Interviewer: The target is an ATPase from Actinomycetes, possibly just one domain of it: MSTTKRYVVTRRIHAAPQDVFRVLADPARHKDTEPGDWVRDAIDPQPITDTGQIFAINMFLEQAGGHYVMHNRVTEYDEDRTIAWEPGLLDDAGNHSPGGWFWRYDLQPDGDATAVTLTYDWTDTPQSFADQIGGMPPFPEQFIAESLATLDRAVR

The starting design is a 75-residue minibinder: QDVLEVYIEAREEGDFTEFLSFLKDNNKSAYRQVVNFIRRYAGDDDLSDDELAEIAKEIFKKNPRIAFYLLFGSY

This is the structural model for those sequences.
Amino acid sequence: MSTTKRYVVTRRIHAAPQDVFRVLADPARHKDTEPGDWVRDAIDPQPITDTGQIFAINMFLEQAGGHYVMHNRVTEYDEDRTIAWEPGLLDDAGNHSPGGWFWRYDLQPDGDATAVTLTYDWTDTPQSFADQIGGMPPFPEQFIAESLATLDRAVR
Amino acid sequence: QDVLEVYIEAREEGDFTEFLSFLKDNNKSAYRQVVNFIRRYAGDDDLSDDELAEIAKEIFKKNPRIAFYLLFGSY
């Protein structure tokens, strides 16, 4: 049996799909969708409207020396249904180099609510790199569940 | 050409000279983040390129998660 390298968690959120999607498609709101204060203000945020867009987020983690910047490239965009992005490094020429992991949200209408499925997938992260950085992912599945609970609070 | 590939090679070879040169030439923001971390770790702002590479080797071997955060961001 092939080993799946992903966490997949679903939460029923009492908001319409378009209201959930609007928050996810707005990098300025992302600081409110994750637990703790790891995700900070977006840099010059623009709404996400298509694949290929890159958005930058100020991050804070004391063990990383405090502040750093993360660049996410949008890989899926299906308005009110799906949005996904992959973290990576943005070089001086504007090229984005991902490490092979991604975040994906799938929204399914459920009456007056939405079943929101968050996928964190590292299947395409080279195993040698994953080993070299201390393993993937850097958090337990519980973090994904807490992320969805935080999103729930942010959309309501 | 790709920071992930260059990092992998540096870790496999145990030599960060080319990795640091690659960042300096191609990703100045990542270069500054890594060098600033090395300077804080060493307590020394006047490190040569060779000294930076040796300390990078030590840091990334002893605490591999640091490379993940400084280079790729993430959660």
């Amino acid at each position: 049996m092939s080993t799946t390298k992903r966490y997949v968690v679903t939460r029923r959120i009492h908001a319409a799909p378009q209201d959930v999607f609007r928050v996810l498609a707005d990098p300025a709101r992302h600081k409110d969708t994750e637990p703790g204060d790891w995700v900070r203000d977006a840099i010059d945020p623009q709404p996400i409207t298509d694949t290929g867009q890159i958005f930058a987020i100020n991050m804070f983690l004391e063990q990383a020396g405090g502040h750093y910047v993360m660049h996410n490239r949008v890989t899926e965009y299906d308005e009110d249904r799906t949005i996904a992005w992959e973290p990576g490094l943005l070089d001086d020429a504007g090229n984005h180099s991902p490490g092979g992991w991604f975040w994906r949200y799938d929204l399914q209408p459920d009456g007056d609510a939405t079943a929101v499925t968050l996928t964190y997938d590292w299947t395409d992260t080279p195993q040698s790199f994953a080993d070299q950085i201390g393993g993937m992912p850097p958090f337990p599945e519980q973090f994904i569940a807490e992320s969805l609970a935080t999103l729930d609070r942010a959309v309501r | 050409q790709d920071v992930l590939e260059v990092y992998i090679e540096a870790r496999e070879e145990g030599d960060f000279t080319e990795f640091l040169s690659f960042l300096k030439d191609n990703n100045k923001s990542a270069y500054r983040q890594v060098v600033n971390f090395i300077r804080r770790y060493a307590g020394d702002d006047d490190l040569s390129d060779d000294e930076l590479a040796e300390i990078a080797k030590e840091i990334f071997k002893k605490n591999p998660r640091i490379a993940f955060y400084l280079l790729f961001g993430s959660y």

How does it sit?

Designer: All structures and outcomes here are a model's predictions, plausible but untested by experiment. The binder's first helix lays Leu4, Tyr7 and Ile8 against target Phe129. From its fifth helix, Phe68 and Phe72 meet target Trp101, while Arg65 hydrogen-bonds to the target backbone from Ile133 to Gly135. Binder residues 26 to 28 hold the target's Leu90 to Asp92 stretch, and the terminal Tyr75 nestles among target Trp38, Trp103, Phe139 and Phe143.

Interviewer: What happens with Arg65 to Ala and Tyr69 to Ile, both in the binder's fifth helix?

Designer: The pair is predicted to bind worse. Alanine gives up arginine's backbone hydrogen bonds and only grazes target Ile133. Ile69 keeps target Leu61 but trades Ala64 for the target's Tyr68. The lost bonds are a plausible cause, though the replacements aren't separated.

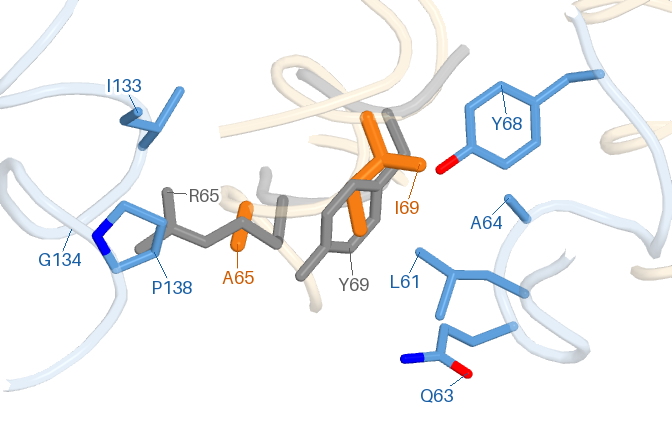
Arg65 to Ala and Tyr69 to Ile near target Leu61 and Ile133, with old side chains gray, new ones orange and target residues blue. Only one of the repeated predictions is pictured each time, with dashes for its possible hydrogen bonds; the text goes by what most predictions agree on, which may be fewer bonds.

Interviewer: And Ile8 to Asn, Phe68 to Met and Phe72 to Ser?

Designer: That ranks far worse, and the model cannot place the binder reliably. The original side chains cover greasy target residues, including Trp101, Phe129 and Ile133. Removing both rings and adding polar groups probably undermines that packing.

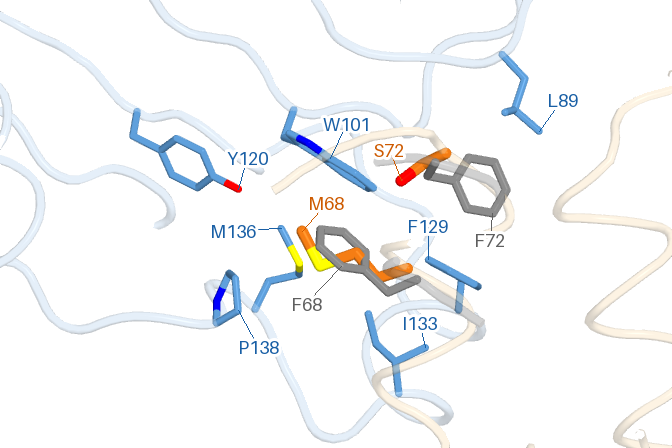
Phe68 to Met and Phe72 to Ser beside target Trp101, Phe129 and Ile133.

Interviewer: What about Ser74 to Tyr, in the binder's tail?

Designer: It is predicted to be deleterious. Serine touches target Trp38, and tyrosine also reaches Phe139 and Phe143. But binder Tyr75 loses Trp38 and Phe143, so the neighboring rings may be competing for space.

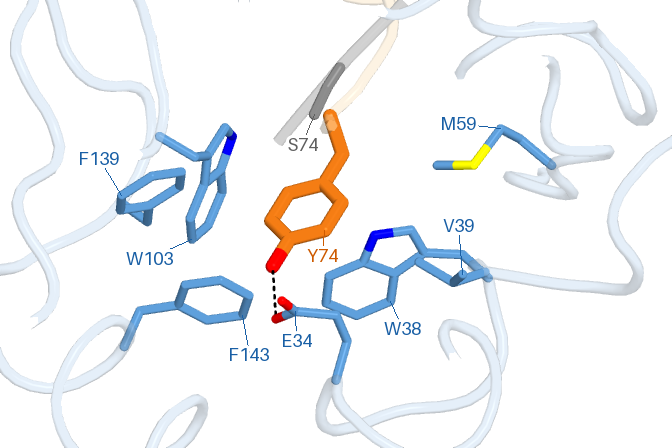
Ser74 to Tyr near target Trp38, Phe139 and Phe143.

Interviewer: Suppose the step is Tyr75 to Trp.

Designer: The ranking is essentially unchanged. The larger ring leaves target Trp38, Trp103 and the phenylalanines, finds His30, Met59 and Trp85, and hydrogen-bonds to Glu34. The new contacts seem to offset the old.

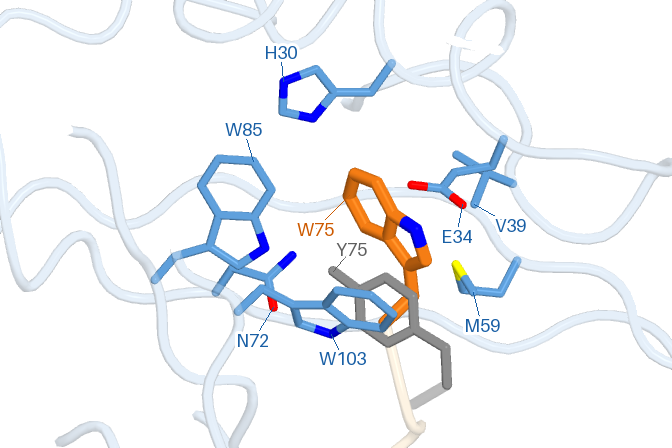
Tyr75 to Trp near target His30, Glu34 and Trp85, with the old binder laid onto the new pose.

Interviewer: And Tyr75 to Phe?

Designer: That is predicted to be neutral. Phenylalanine keeps tyrosine's hydrophobic neighbors and adds target Met59, while its backbone hydrogen bond moves from target Tyr120 to Trp103. The hydroxyl appears dispensable.

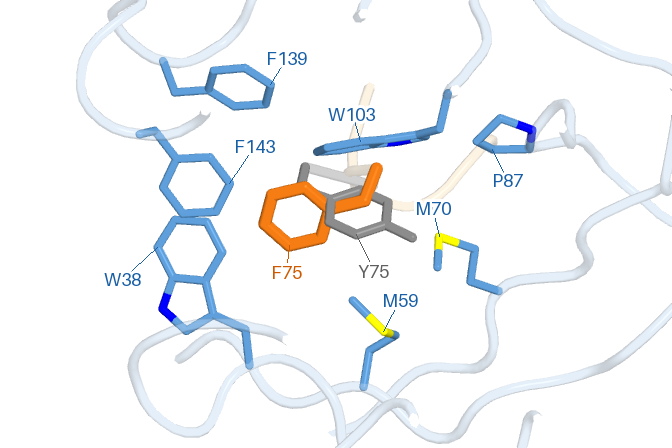
Tyr75 to Phe among target Trp38, Met59 and Trp103.

Interviewer: How do Ile8 to Val, Pro64 to Lys and Leu71 to Glu fare?

Designer: They are predicted to be very damaging, leaving no dependable binding arrangement. Originally Ile8 meets target Phe129 and Gln132, Pro64 rests on Ile133, and Leu71 only brushes Leu89. New charges in the fifth helix might disturb the interface or the binder's own fold, but no single replacement can be blamed.

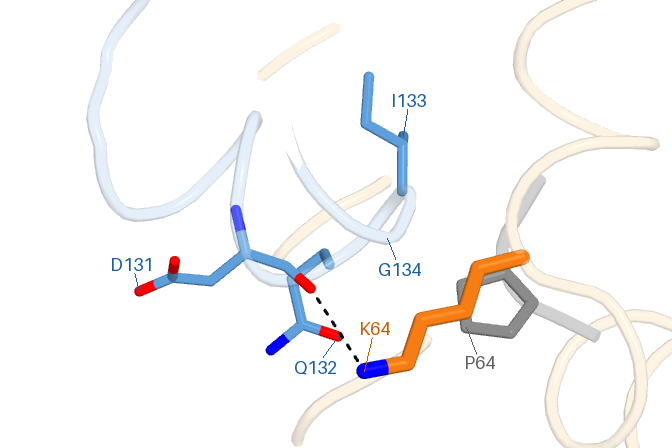
Pro64 to Lys beside target Gln132, Ile133 and Gly134.

Interviewer: Take Ile8 to Glu, Phe68 to Leu and Tyr75 to Ile.

Designer: This combination ranks worse. Glu8 hydrogen-bonds to target Ser128 and the Phe129 backbone, but loses isoleucine's packing against Phe129. Leu68 keeps the same neighbors with a smaller side chain, and Ile75 no longer reaches target Phe139 or Phe143. Thinner hydrophobic coverage may outweigh the new bonds.

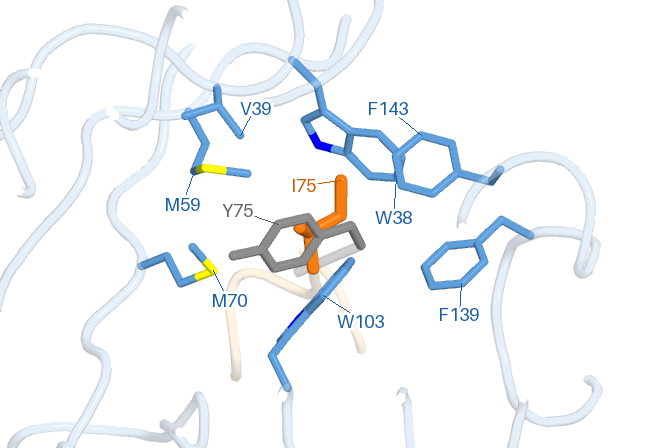
Tyr75 to Ile near target Trp38, Met59 and Trp103.

Interviewer: What about Phe68 to Tyr with Tyr75 to Arg?

Designer: Together they are predicted to stabilize the complex, and both enter the running best. Binder Tyr68 keeps its ring against target Trp101, Ile133, Met136 and Pro138, and adds a hydrogen bond to Tyr120. Arg75 sheds some hydrophobic contacts but forms a salt bridge with target Glu34. Binder Ser74 also gains a hydrogen bond to Trp101. Either replacement could be responsible.

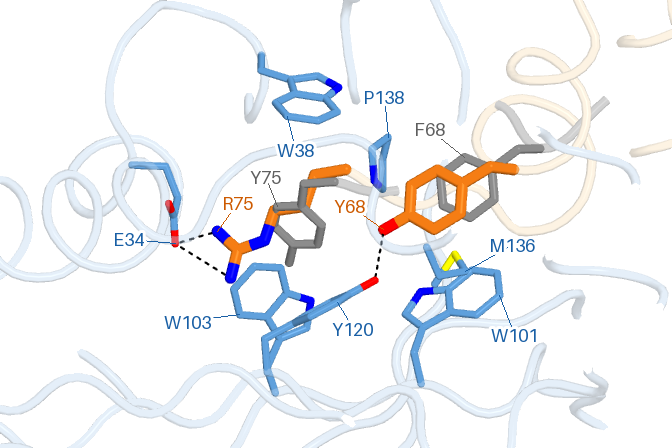
Phe68 to Tyr and Tyr75 to Arg with target Glu34, Trp101 and Tyr120.

Interviewer: What does Asn27 to Ser do, in the loop after the binder's second helix?

Designer: It is predicted to bind better and joins the running best. Serine preserves the hydrogen bond to target Leu90's backbone and touches Leu89 instead of Asp91. A shorter polar side chain may fit more easily here, though the contacts change little.

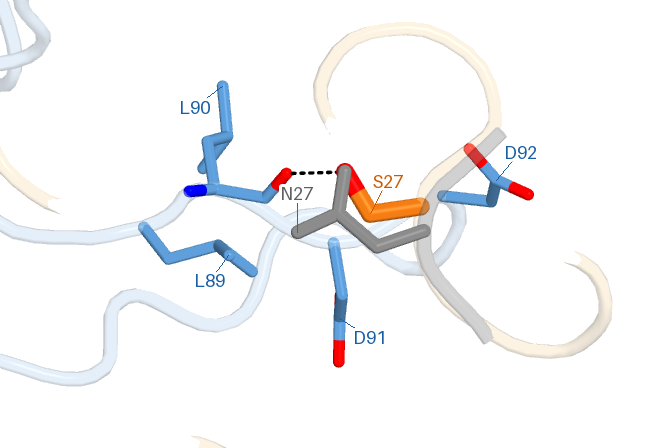
Asn27 to Ser beside target Leu89, Leu90 and Asp91.

Interviewer: And Arg11 to Tyr with Tyr69 to Trp?

Designer: These are predicted to be tolerated, without improvement, so neither is kept. Tyr11, in the first helix, still touches target Gln132 but lacks arginine's bond to its backbone. Trp69 exchanges target Ala64 for Pro138. Small gains and losses may cancel.

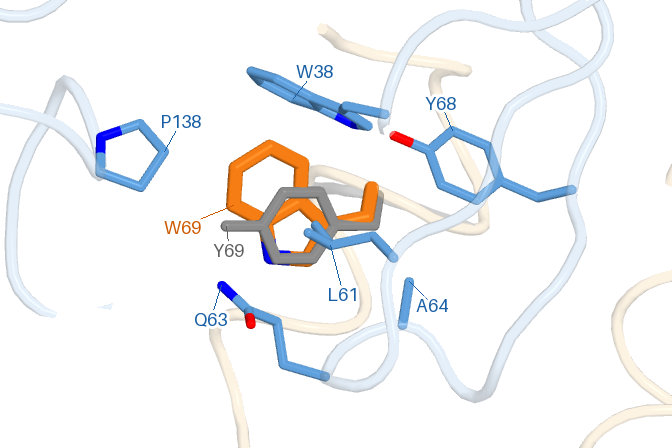
Tyr69 to Trp near target Leu61, Ala64 and Pro138.

Interviewer: How about Tyr7 to Ala, Phe37 to Asn and Arg40 to Lys?

Designer: They are predicted to destabilize the complex severely, and no trustworthy placement emerges. In the running best, Tyr7 covers target Phe129 and Gln132, while the third helix's Phe37 and Arg40 hold the target loop at Ala64 and Gly65. Weakening separate patches at once may be too much.

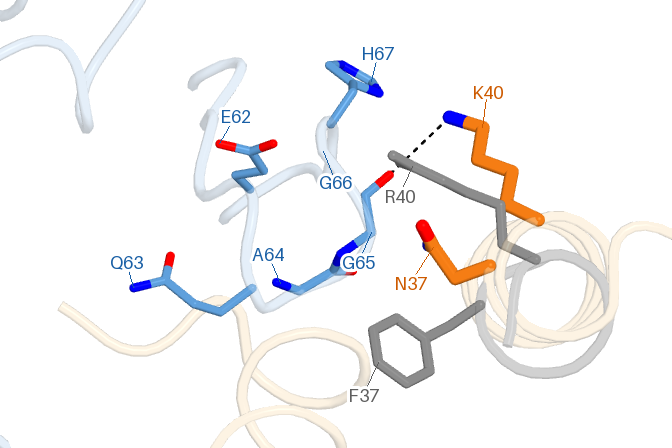
Phe37 to Asn and Arg40 to Lys by target Ala64 and Gly65.

Interviewer: What comes of Leu4 to Met, Arg11 to Tyr and Arg39 to Lys?

Designer: The set is predicted to be beneficial, and all three pass into the running best. Met4 keeps leucine's partners, target Gly99, Pro126 and Phe129. Tyr11 again lies against Gln132 without the hydrogen bond, and neither residue at binder position 39 steadily touches the target. Flexible methionine might fit more snugly, but the contacts don't settle the cause.

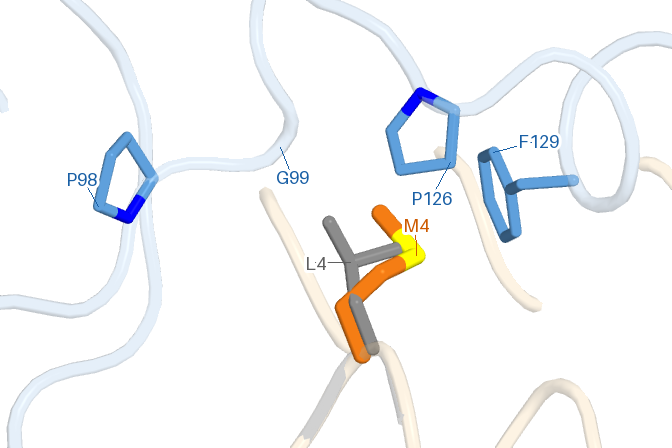
Leu4 to Met against target Gly99, Pro126 and Phe129.

Interviewer: Then Tyr11 to Phe?

Designer: It ranks about level with the running best. Either ring rests on target Gln132, suggesting that the hydroxyl contributes little. Tyrosine stays.

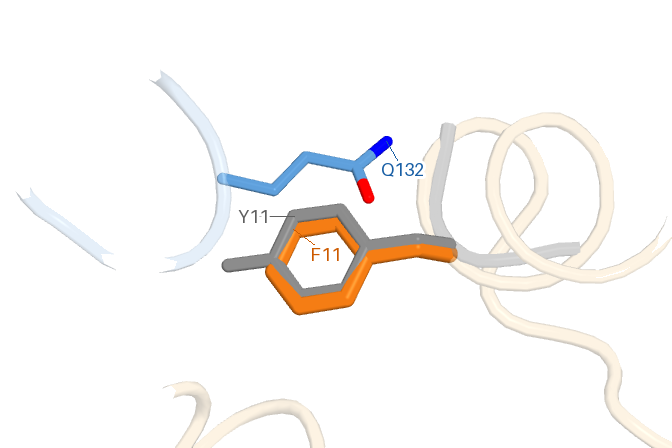
Tyr11 to Phe beside target Gln132.

Interviewer: What about Met4 to Phe with Ile66 to Val?

Designer: The pair ranks far worse. Phe4 still meets target Pro126 and Phe129 but loses Gly99, as does binder Phe72. Position 66, in the fifth helix, only skims target Gln63 with either side chain. A rigid ring may fit poorly at position 4, though this step alone cannot show that.

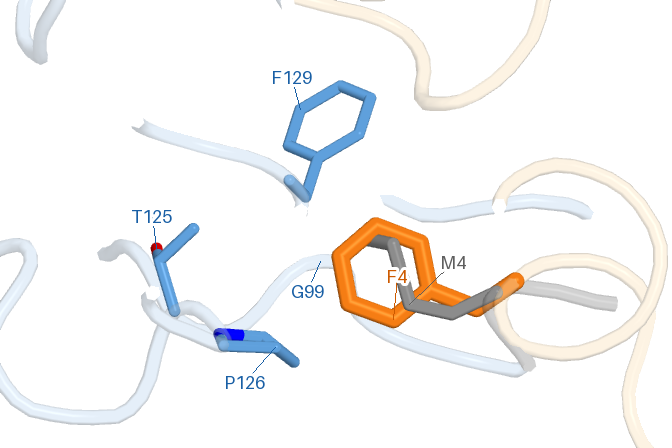
Met4 to Phe near target Gly99, Pro126 and Phe129.

Interviewer: And Arg75 back to Tyr?

Designer: The reversal is predicted to be neutral, so arginine remains. Tyrosine loses the salt bridge to target Glu34 but contacts Trp38, Met59 and Phe143, and hydrogen-bonds to the Pro35 backbone. This points to binder Tyr68 as the likelier source of the earlier joint gain, although the design has changed since.

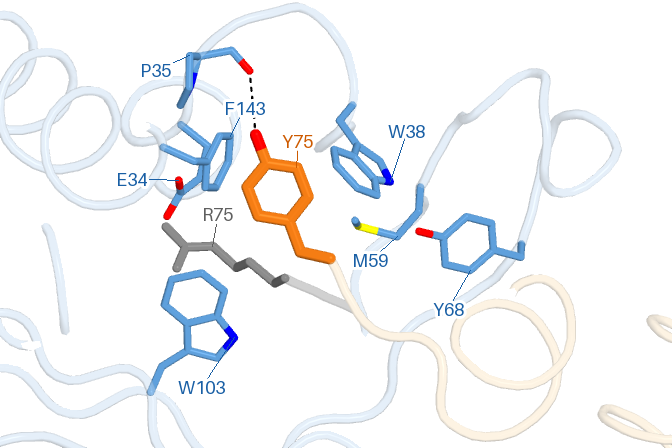
Arg75 to Tyr among target Glu34, Pro35 and Trp38.

Interviewer: What does Ile66 to Val do alone?

Designer: It is predicted to be tolerated, with no gain, and isn't kept. Contact with target Gln63 stays marginal. That implicates Phe4 in the large drop when the two came together.

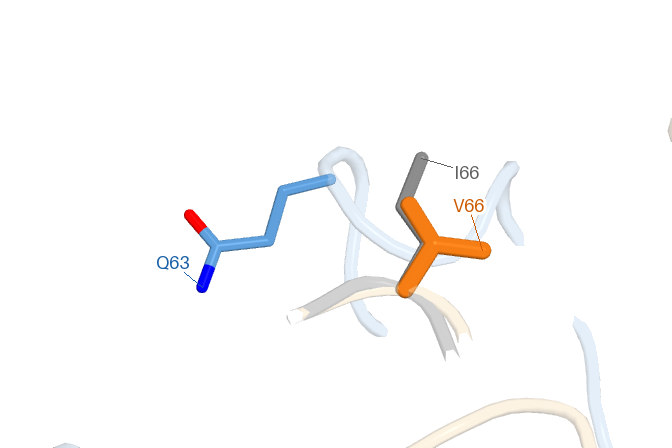
Ile66 to Val near target Gln63.

Interviewer: And Lys28 to Glu with Leu70 to Arg?

Designer: The ranking hardly moves, and neither is adopted. Glu28 keeps its backbone hydrogen bond to target Asp92 but otherwise loses contact with it. Where Leu70 scarcely reaches the target, arginine bonds to the backbone of Ala64 and His67. However, binder Gln33 and Phe37 lose contacts in that region, perhaps cancelling the benefit.

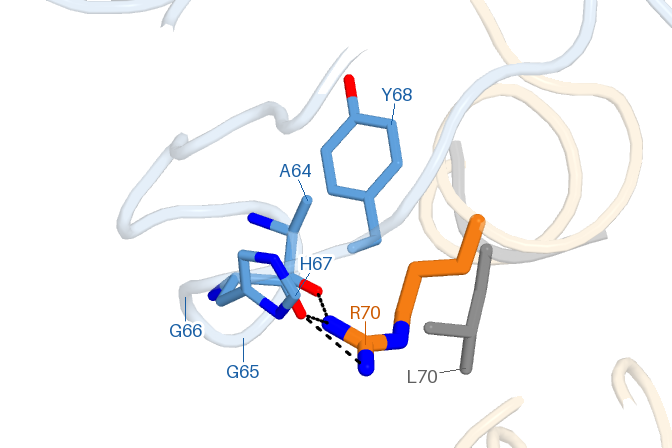
Leu70 to Arg beside target Ala64, His67 and Tyr68.

Interviewer: What about Arg65 to Gln with Ser74 to Trp?

Designer: That design is predicted to bind worse. Glutamine still touches target Pro138 but makes none of arginine's backbone hydrogen bonds. Trp74 reaches target Phe139 and Phe143, while binder Arg75 loses Met70. Both echo earlier setbacks, so either could contribute.

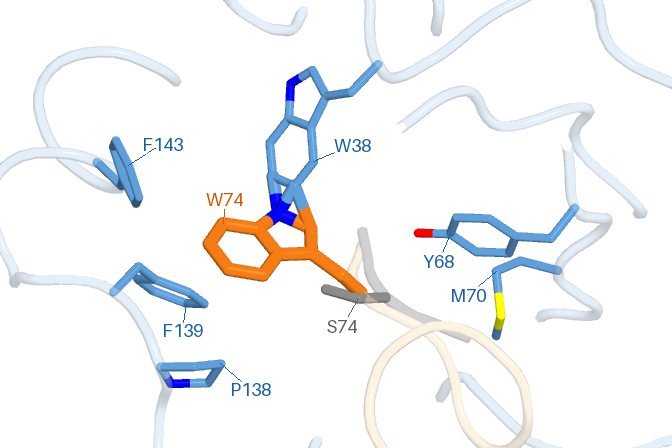
Ser74 to Trp near target Trp38, Phe139 and Phe143.

Interviewer: Which design is best overall?

Designer: The one carrying Met4, Tyr11, Ser27, Lys39, Tyr68 and Arg75. It ranks far better than the start, and its interface is confidently predicted.

Its sequence is: QDVMEVYIEAYEEGDFTEFLSFLKDNSKSAYRQVVNFIKRYAGDDDLSDDELAEIAKEIFKKNPRIAYYLLFGSR

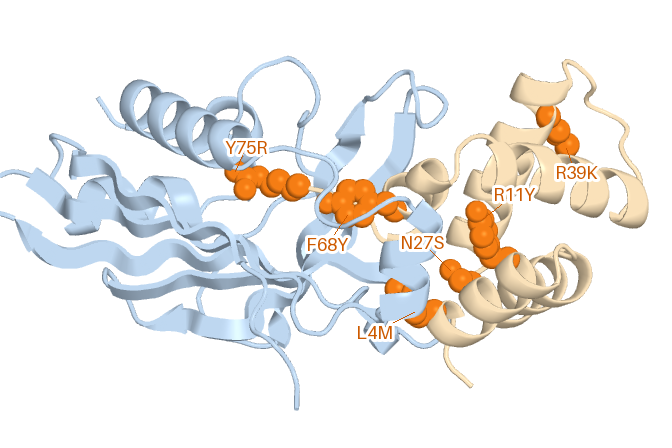
The whole final complex, with the target pale blue, the binder pale orange and side chains that differ from the start as orange spheres.

Interviewer: So what does this target want from a binder?

Designer: The predictions favor hydrophobic coverage of target Trp101, Phe129 and Ile133, supplied by binder Met4, Tyr7, Ile8, Tyr68 and Phe72. Position 4 suits a nonaromatic side chain such as methionine or leucine, and tyrosine at 68 offers both a ring and a hydrogen bond to target Tyr120.

Around that center, they favor serine at binder position 27 for target Leu90's backbone, and probably arginine at 65 for the backbone from Ile133 to Gly135. Binder Phe37 and Arg40 seem worth keeping against the target's Ala64 and Gly65. Position 75 accepts an aromatic ring or arginine, and position 11 either tyrosine or phenylalanine.

They argue against bulky rings at binder positions 4 and 74, and against shrinking several central hydrophobic side chains or making them polar, though much of that evidence comes from combined replacements.